Interviewer: The target is an aconitase X swivel domain-containing protein from Phyllobacteriaceae.

Target sequence: MTPSDVRTTGVDVLVPGQCCGKPMQIEPLSFWGGFDSSDGRVIDRFHPAHTISLTGHILFMAHARGSSSGASVLAEAIRLRTAPAAFCLLQRDAIIAIGAMVAQRLYALPCPVLVFRDADRWSDLATQNRLRIDATPDGVDIEA

Starting minibinder: MSKKERLERLERDLREILALFEEGGEFNDEVEEIAYFMLDLARRYIYSGPKFKEYIKDYRRAYKEMKRRRR

The two are predicted to dock like this:
Amino acid sequence: MTPSDVRTTGVDVLVPGQCCGKPMQIEPLSFWGGFDSSDGRVIDRFHPAHTISLTGHILFMAHARGSSSGASVLAEAIRLRTAPAAFCLLQRDAIIAIGAMVAQRLYALPCPVLVFRDADRWSDLATQNRLRIDATPDGVDIEA
Amino acid sequence: MSKKERLERLERDLREILALFEEGGEFNDEVEEIAYFMLDLARRYIYSGPKFKEYIKDYRRAYKEMKRRRR
């Protein structure tokens, strides 16, 4: 039995969708002012990931920070295909969830948003080389 | 899908997300504000076309004005 064949429990799906990508864990980031939708890079000079591209990564971040305008920045990044492939959060975050859902409906581009109840499981998945996420409104399968 | 159908589908999905925040005890004025502003932005995109950067600039101004009025 492979580790990732079992339906993942303890994960809430805020925005369904499918993706594959390399996980990346970062500290909470404000998409308004801290992220550049045109190239997918962290531009907050004081953030540990400053200059790093988030594009295509399955982003592990406890929650977003900063202004609610970050929802529109995320939506634009999804439109431009510079956004993370998915968000794996530790608490519900309206900026991320609503931004991603609206972009999904406008552009038909996936950006699943998940909330983990188990921080140990969350941390373990963040260290994997690659993840596949298949999230529906009823639940999620995550394969490493 | 018609423009009206696209907007109605978006409104349903938004209600479903908001229900999740309400269920978790996390629904508040800020969550509602995000939802309505993003809905307005999406409506403009659906009915007026894909000049998204222009709508983002206008959205940001309107959002700041709304926050000032709520203080």

Designer: The structures and binding effects here, however plausible, are computed rather than measured.

Interviewer: What does Arg6→Val do in the binder's first helix?

Designer: It is predicted to diminish binding. Arginine hydrogen-bonds to the backbone of target Leu106, whereas valine only grazes target Arg105. Its short, nonpolar side chain cannot supply that bond, which probably explains the loss.

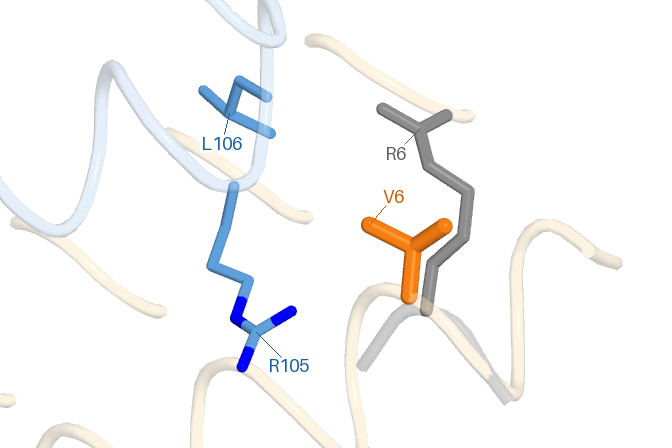
Arg6→Val beside target Arg105 and Leu106, with the old side chain gray, the new one orange and target residues blue. The close-ups each come from a single predicted structure, whose polar contacts are dashed; the text goes by what most predictions agree on, which may be fewer bonds.

Interviewer: And Glu8→Arg with Ile17→Leu, in the same helix?

Designer: The pair is predicted to boost binding and becomes the incumbent. Leucine keeps isoleucine's contacts with target Ala97 and Met101 and adds target Leu14 and Ile98. Neither residue at position 8 steadily touches the target. Better hydrophobic packing is plausible, though the changes aren't separated.

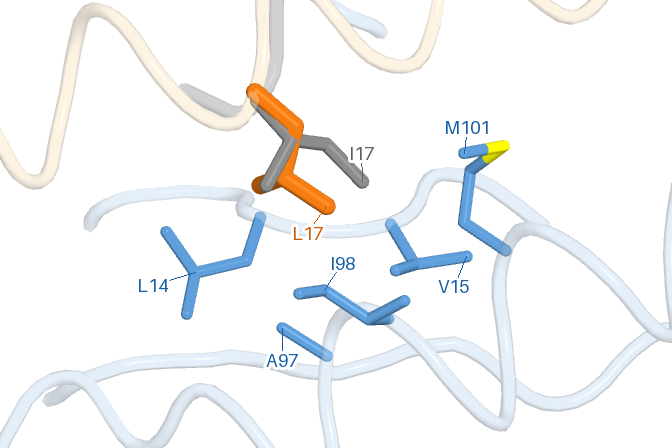
Ile17→Leu with target Leu14, Ala97, Ile98 and Met101.

Interviewer: What about Ala35→Val and Met38→Asn in the second helix?

Designer: They are predicted to be very damaging. Valine rests more fully against target Ile98 than alanine does. But methionine spans target Ala71, Ser72, Ile98 and Val102, and asparagine retains only Ile98, suggesting that a largely nonpolar patch is left underfilled.

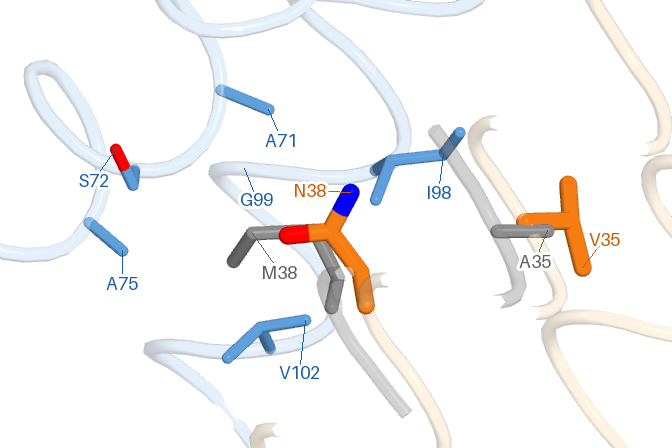
Ala35→Val and Met38→Asn with target Ala71, Ser72, Ile98 and Val102.

Interviewer: How does Phe37→Gln fare, also in that helix?

Designer: This change is predicted to be advantageous and is carried forward. Phenylalanine lies against target Ser72, while glutamine just brushes target Ser68 and Ser69. An amide may suit these polar serines better than an aromatic ring. Binder Leu10 also trades target Met101 and Val102 for Leu106.

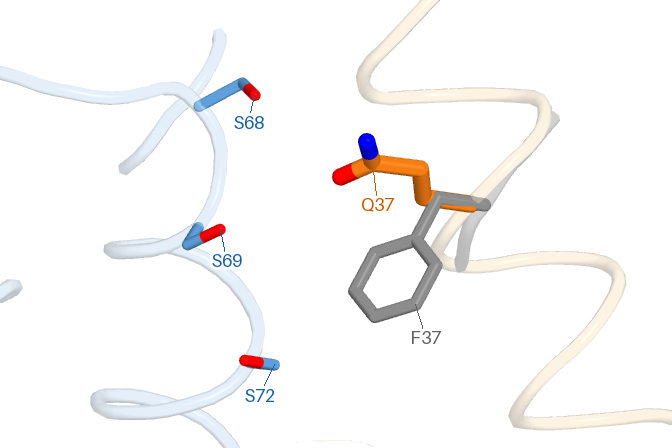
Phe37→Gln near target Ser68, Ser69 and Ser72.

Interviewer: Suppose Leu10→Ile, in the first helix, accompanies Ala35→Val?

Designer: That is predicted to be tolerated, without displacing the incumbent. Isoleucine meets target Arg105 and Leu106 just as leucine does, and valine, like alanine, hardly reaches target Ile98.

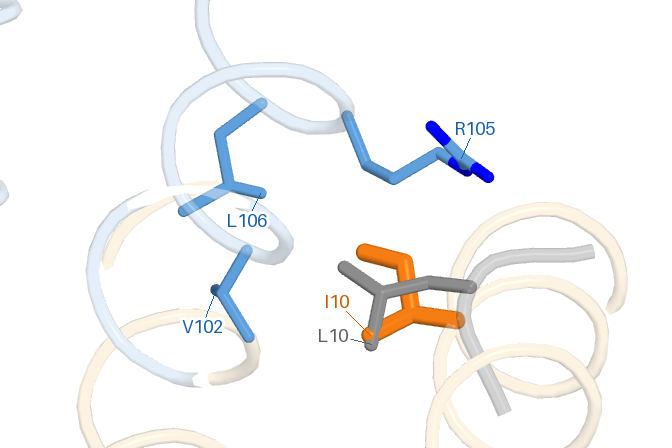
Leu10→Ile with target Val102, Arg105 and Leu106.

Interviewer: And Leu10→Ile alone?

Designer: Predicted binding is essentially unchanged, so leucine stays. Both isomers contact target Arg105 and Leu106, suggesting that branching matters little here. Comparing the variants, Ala35→Val also appears neutral.

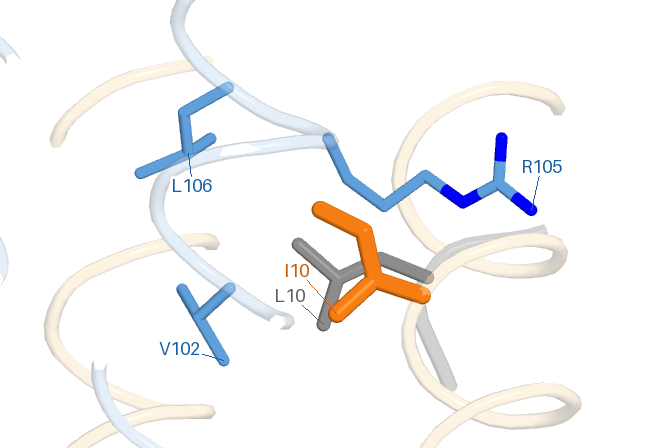
Leu10→Ile beside target Arg105 and Leu106.

Interviewer: What happens with Met38→Asn by itself?

Designer: It is predicted to diminish binding sharply. Again target Ile98 stays in contact while Ala71, Ser72 and Val102 are lost. This change is sufficient for a large penalty, probably because a short polar amide cannot replace methionine's flexible, hydrophobic reach.

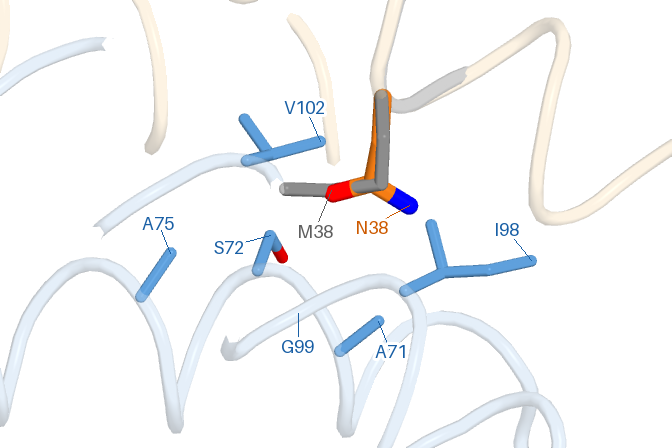
Met38→Asn with target Ala71, Ser72, Ile98 and Val102.

Interviewer: How about Leu10→Ala with Leu17→Phe?

Designer: The combination is predicted to be severely damaging, and no reliable bound arrangement emerges. In the incumbent, Leu10 meets target Arg105 and Leu106, and Leu17 meets target Leu14, Ala97, Ile98 and Met101. Alanine might leave a gap, or phenylalanine might crowd its neighbors.

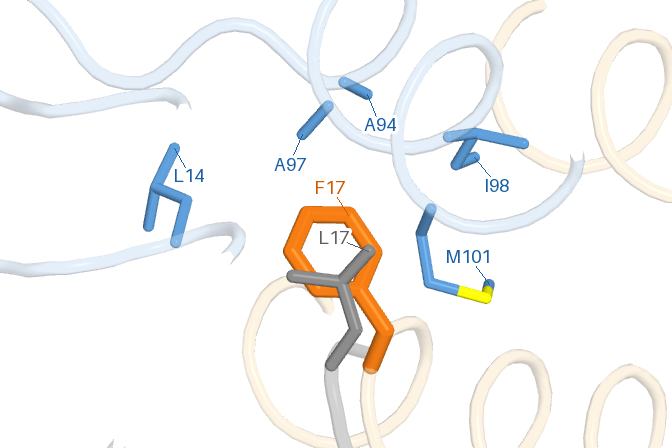
Leu17→Phe with target Leu14, Ala97, Ile98 and Met101.

Interviewer: And Asp13→Tyr with Leu14→Phe, midway along the binder's first helix?

Designer: These are predicted to diminish binding greatly, leaving the binder's placement uncertain. Aspartate forms a salt bridge with target Arg105, which neutral tyrosine cannot preserve. Leucine fits against target Ile98 and Met101, where a ring may be too bulky. Either could be responsible.

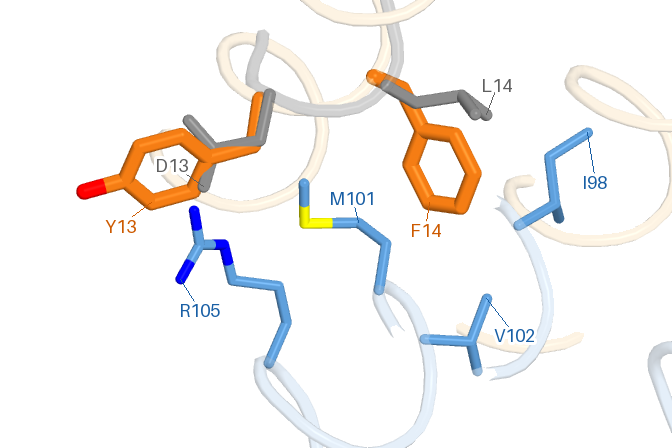
Asp13→Tyr and Leu14→Phe with target Ile98, Met101 and Arg105.

Interviewer: What does Ile34→Ala do in the second helix?

Designer: It is predicted to boost binding, giving a new incumbent. Isoleucine touches target Ser68, Ala94, Ile95 and Ile98, and alanine keeps only Ser68. However, binder Leu10 gains target Val102, Leu18 gains target Ile98, and the backbone of Leu20 hydrogen-bonds to target Arg92. Removing bulk may let the binder settle better overall.

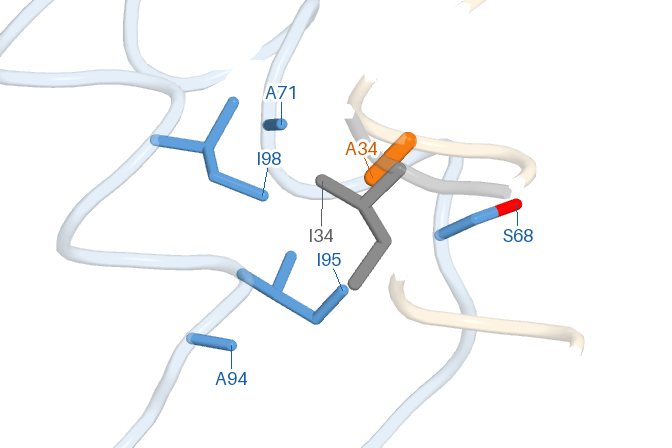
Ile34→Ala with target Ser68, Ala94, Ile95 and Ile98.

Interviewer: What about Leu18→Phe in the first helix, with Lys64→Arg in the third?

Designer: A heavy loss of binding is predicted. Phenylalanine retains leucine's contact with target Ile98, and neither residue at position 64 holds a target contact. Binder Leu10 loses target Leu106, and Asp13 loses packing against target Arg105. The ring may shift the first helix, but the cause isn't isolated.

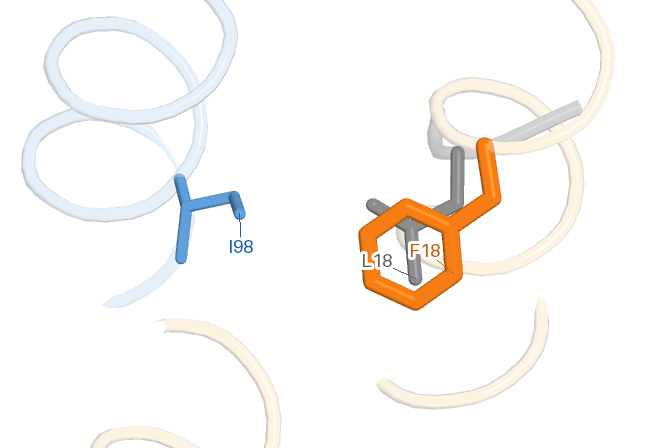
Leu18→Phe beside target Ile98.

Interviewer: And Met38→Gln with Tyr45→Thr, both in the second helix?

Designer: Together they are predicted to be damaging. Glutamine still reaches target Ala71, Ile98 and Val102, and hydrogen-bonds to target Ser72. Threonine keeps target Leu106 but loses tyrosine's contact with target Tyr107. The cost could come from that loss or from placing an amide among nonpolar groups.

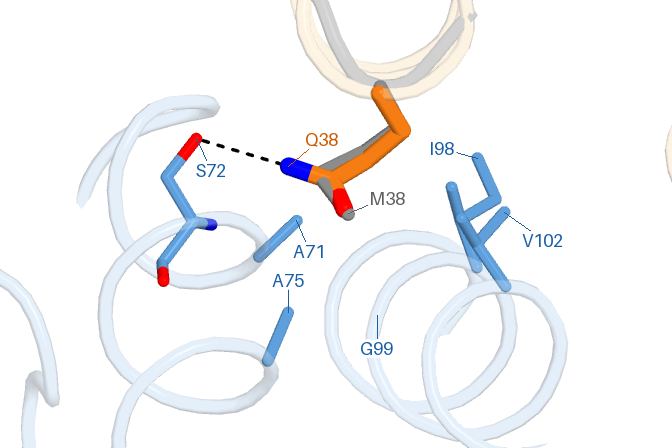
Met38→Gln with target Ala71, Ser72, Ile98 and Val102.

Interviewer: How does Leu10→Ile fare alongside Arg61→Glu in the third helix?

Designer: This variant is predicted to be tolerated, and the incumbent stands. Isoleucine holds target Arg105 and Leu106 but drops Val102. Position 61 has no persistent target contact before or after, which may be why reversing its charge matters little.

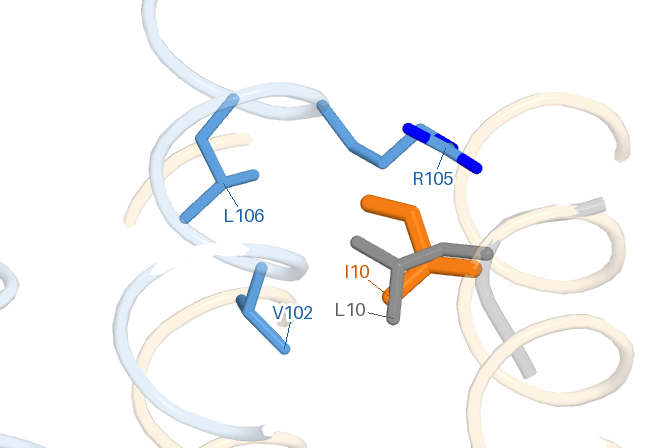
Leu10→Ile near target Val102, Arg105 and Leu106.

Interviewer: What about the binder's Leu14→Met with Ala34→Tyr?

Designer: That pairing is predicted to diminish binding substantially. Methionine preserves leucine's contacts with target Ile98 and Met101. Tyrosine meets target Ala71 and Ile95 in place of alanine's Ser68, while binder Leu18 loses target Ile98. Crowding at position 34 would fit alanine's advantage over isoleucine, although methionine may contribute.

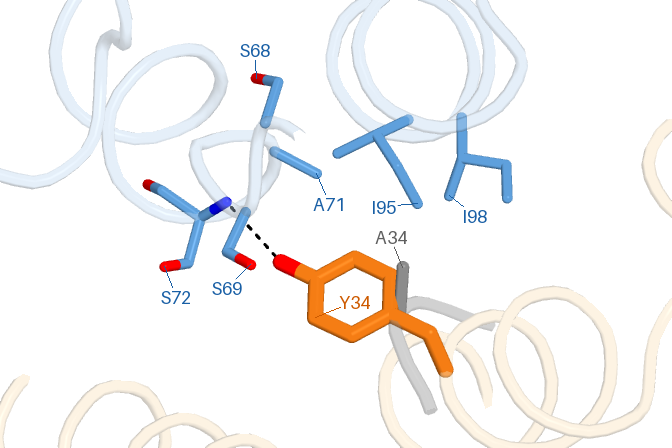
Ala34→Tyr with target Ser68, Ala71, Ile95 and Ile98.

Interviewer: And Glu33→Asp in the second helix, with Ile56→Val in the third?

Designer: Little difference in binding is predicted, and neither is kept. The shorter aspartate loses glutamate's hydrogen bond to target Ser68, but binder Gln37 gains one, perhaps compensating. Valine, like isoleucine, lies against target Glu76.

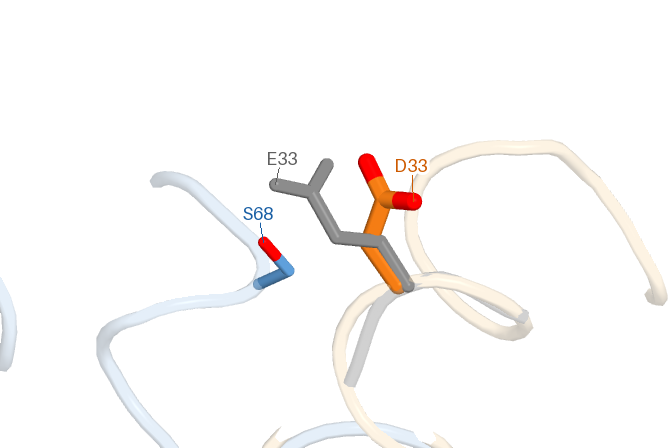
Glu33→Asp beside target Ser68.

Interviewer: What does Ala42→Phe do, farther along the second helix?

Designer: It is predicted to be highly damaging. Alanine touches target Leu106, and phenylalanine adds target Val102 and Arg105. Meanwhile, binder Leu10 loses Leu106 and Asp13 loses packing against Arg105. The ring seems to intrude on space the first helix uses, so its extra contacts come at a price.

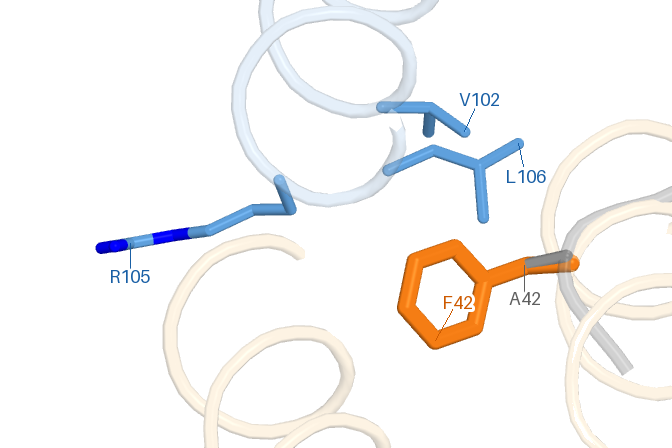
Ala42→Phe with target Val102, Arg105 and Leu106.

Interviewer: How about Leu10→Gln with Glu30→Trp, in the second helix?

Designer: Binding is predicted to diminish steeply, with no dependable placement of the binder. The incumbent's Leu10 contacts target Val102, Arg105 and Leu106, and its Glu30 contacts target Ser67. Glutamine may be too polar for the former site, or tryptophan too large for the latter.

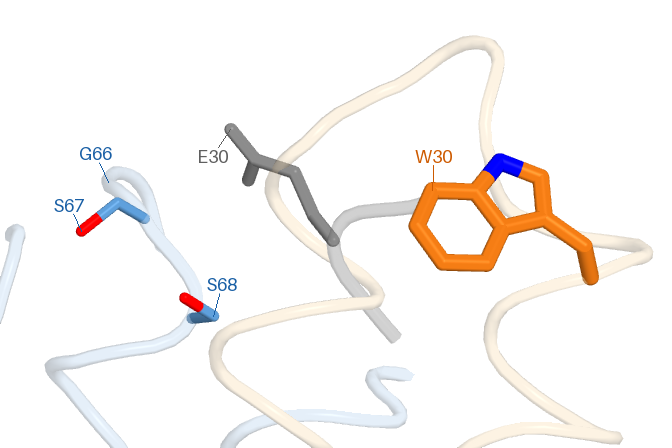
Glu30→Trp, laid onto the earlier design's pose, near target Gly66, Ser67 and Ser68.

Interviewer: And Glu33→Asn with Ala35→Gln?

Designer: These are predicted to be advantageous, and both join the incumbent. Asparagine gives up glutamate's hydrogen bond to target Ser68, and glutamine, like alanine, only skims target Ile98. Those contacts don't explain the gain. Indirect effects might: binder Glu30 now hydrogen-bonds to Ser68, and binder Leu14 reaches target Val102.

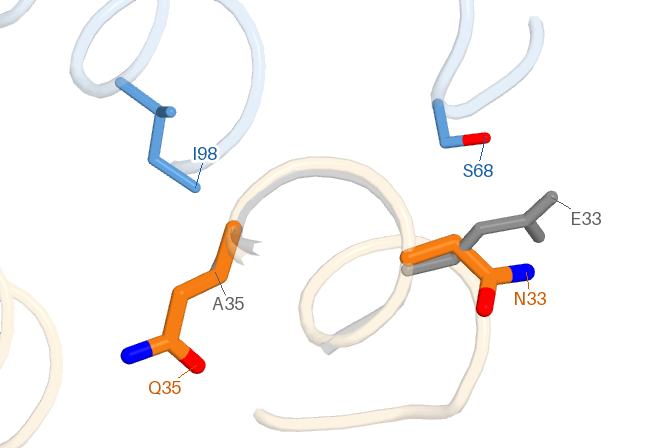
Glu33→Asn and Ala35→Gln with target Ser68 and Ile98.

Interviewer: What about Ile56→Ser?

Designer: It is predicted to diminish binding, so isoleucine stays. Isoleucine lightly touches target Glu76 and Arg79, whereas serine hydrogen-bonds to Glu76. Yet binder Tyr59 loses its hydrogen bond to target Ser37, and Leu41 loses target Leu106. Since valine appeared tolerated, a nonpolar side chain here may help position the helices.

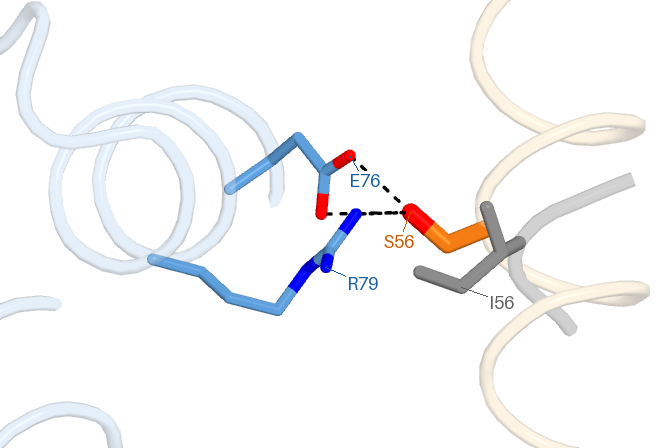
Ile56→Ser near target Glu76 and Arg79.

Interviewer: Which design comes out best overall?

Designer: The one combining Glu8→Arg, Ile17→Leu, Glu33→Asn, Ile34→Ala, Ala35→Gln and Phe37→Gln. It is predicted to bind far better than the starting design, with a confidently modelled interface.

Final sequence: MSKKERLRRLERDLRELLALFEEGGEFNDEVENAQYQMLDLARRYIYSGPKFKEYIKDYRRAYKEMKRRRR

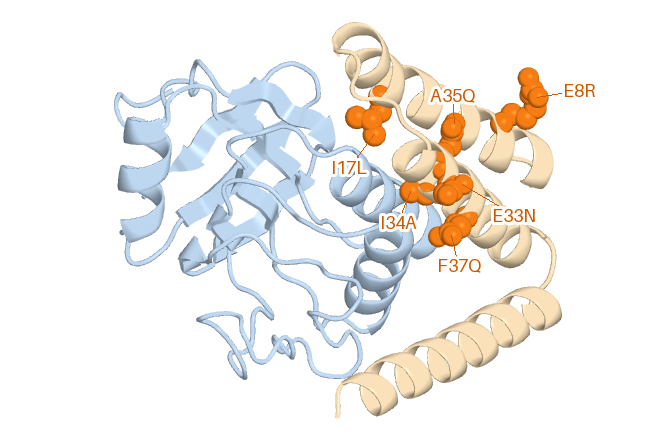
The whole final complex, with the target pale blue, the binder pale orange and side chains that differ from the start as orange spheres.

Interviewer: So what does this target want from a binder?

Designer: The predictions favor aliphatic coverage of the target helix bearing Ala97, Ile98, Met101, Val102 and Leu106. Binder leucines at 10, 14, 17 and 18 supply it, with isoleucine acceptable at 10. Met38 provides a long hydrophobic reach, and Tyr45 covers target Leu106 and Tyr107.

Around that core, they favor polar partners: binder Arg6 for the target backbone at Arg105 and Leu106, Asp13 for target Arg105, and Glu30 and Gln37 near target Ser68. Binder Phe21 and Glu26 engage target Arg92, while Tyr59, Tyr63 and Lys67 meet the target loop spanning Phe31 to Ser37, though no variant changes those binder residues.

Binder positions 34 and 42 do best with alanine, and 56 with a branched nonpolar residue. The predictions disfavor a short polar side chain at 38 or 56, valine at 6 and a ring at 42. Rings at 14, 17, 18 and 34 also warrant caution, though each appears only alongside another change. Extra bulk is best avoided wherever it would displace neighboring contacts.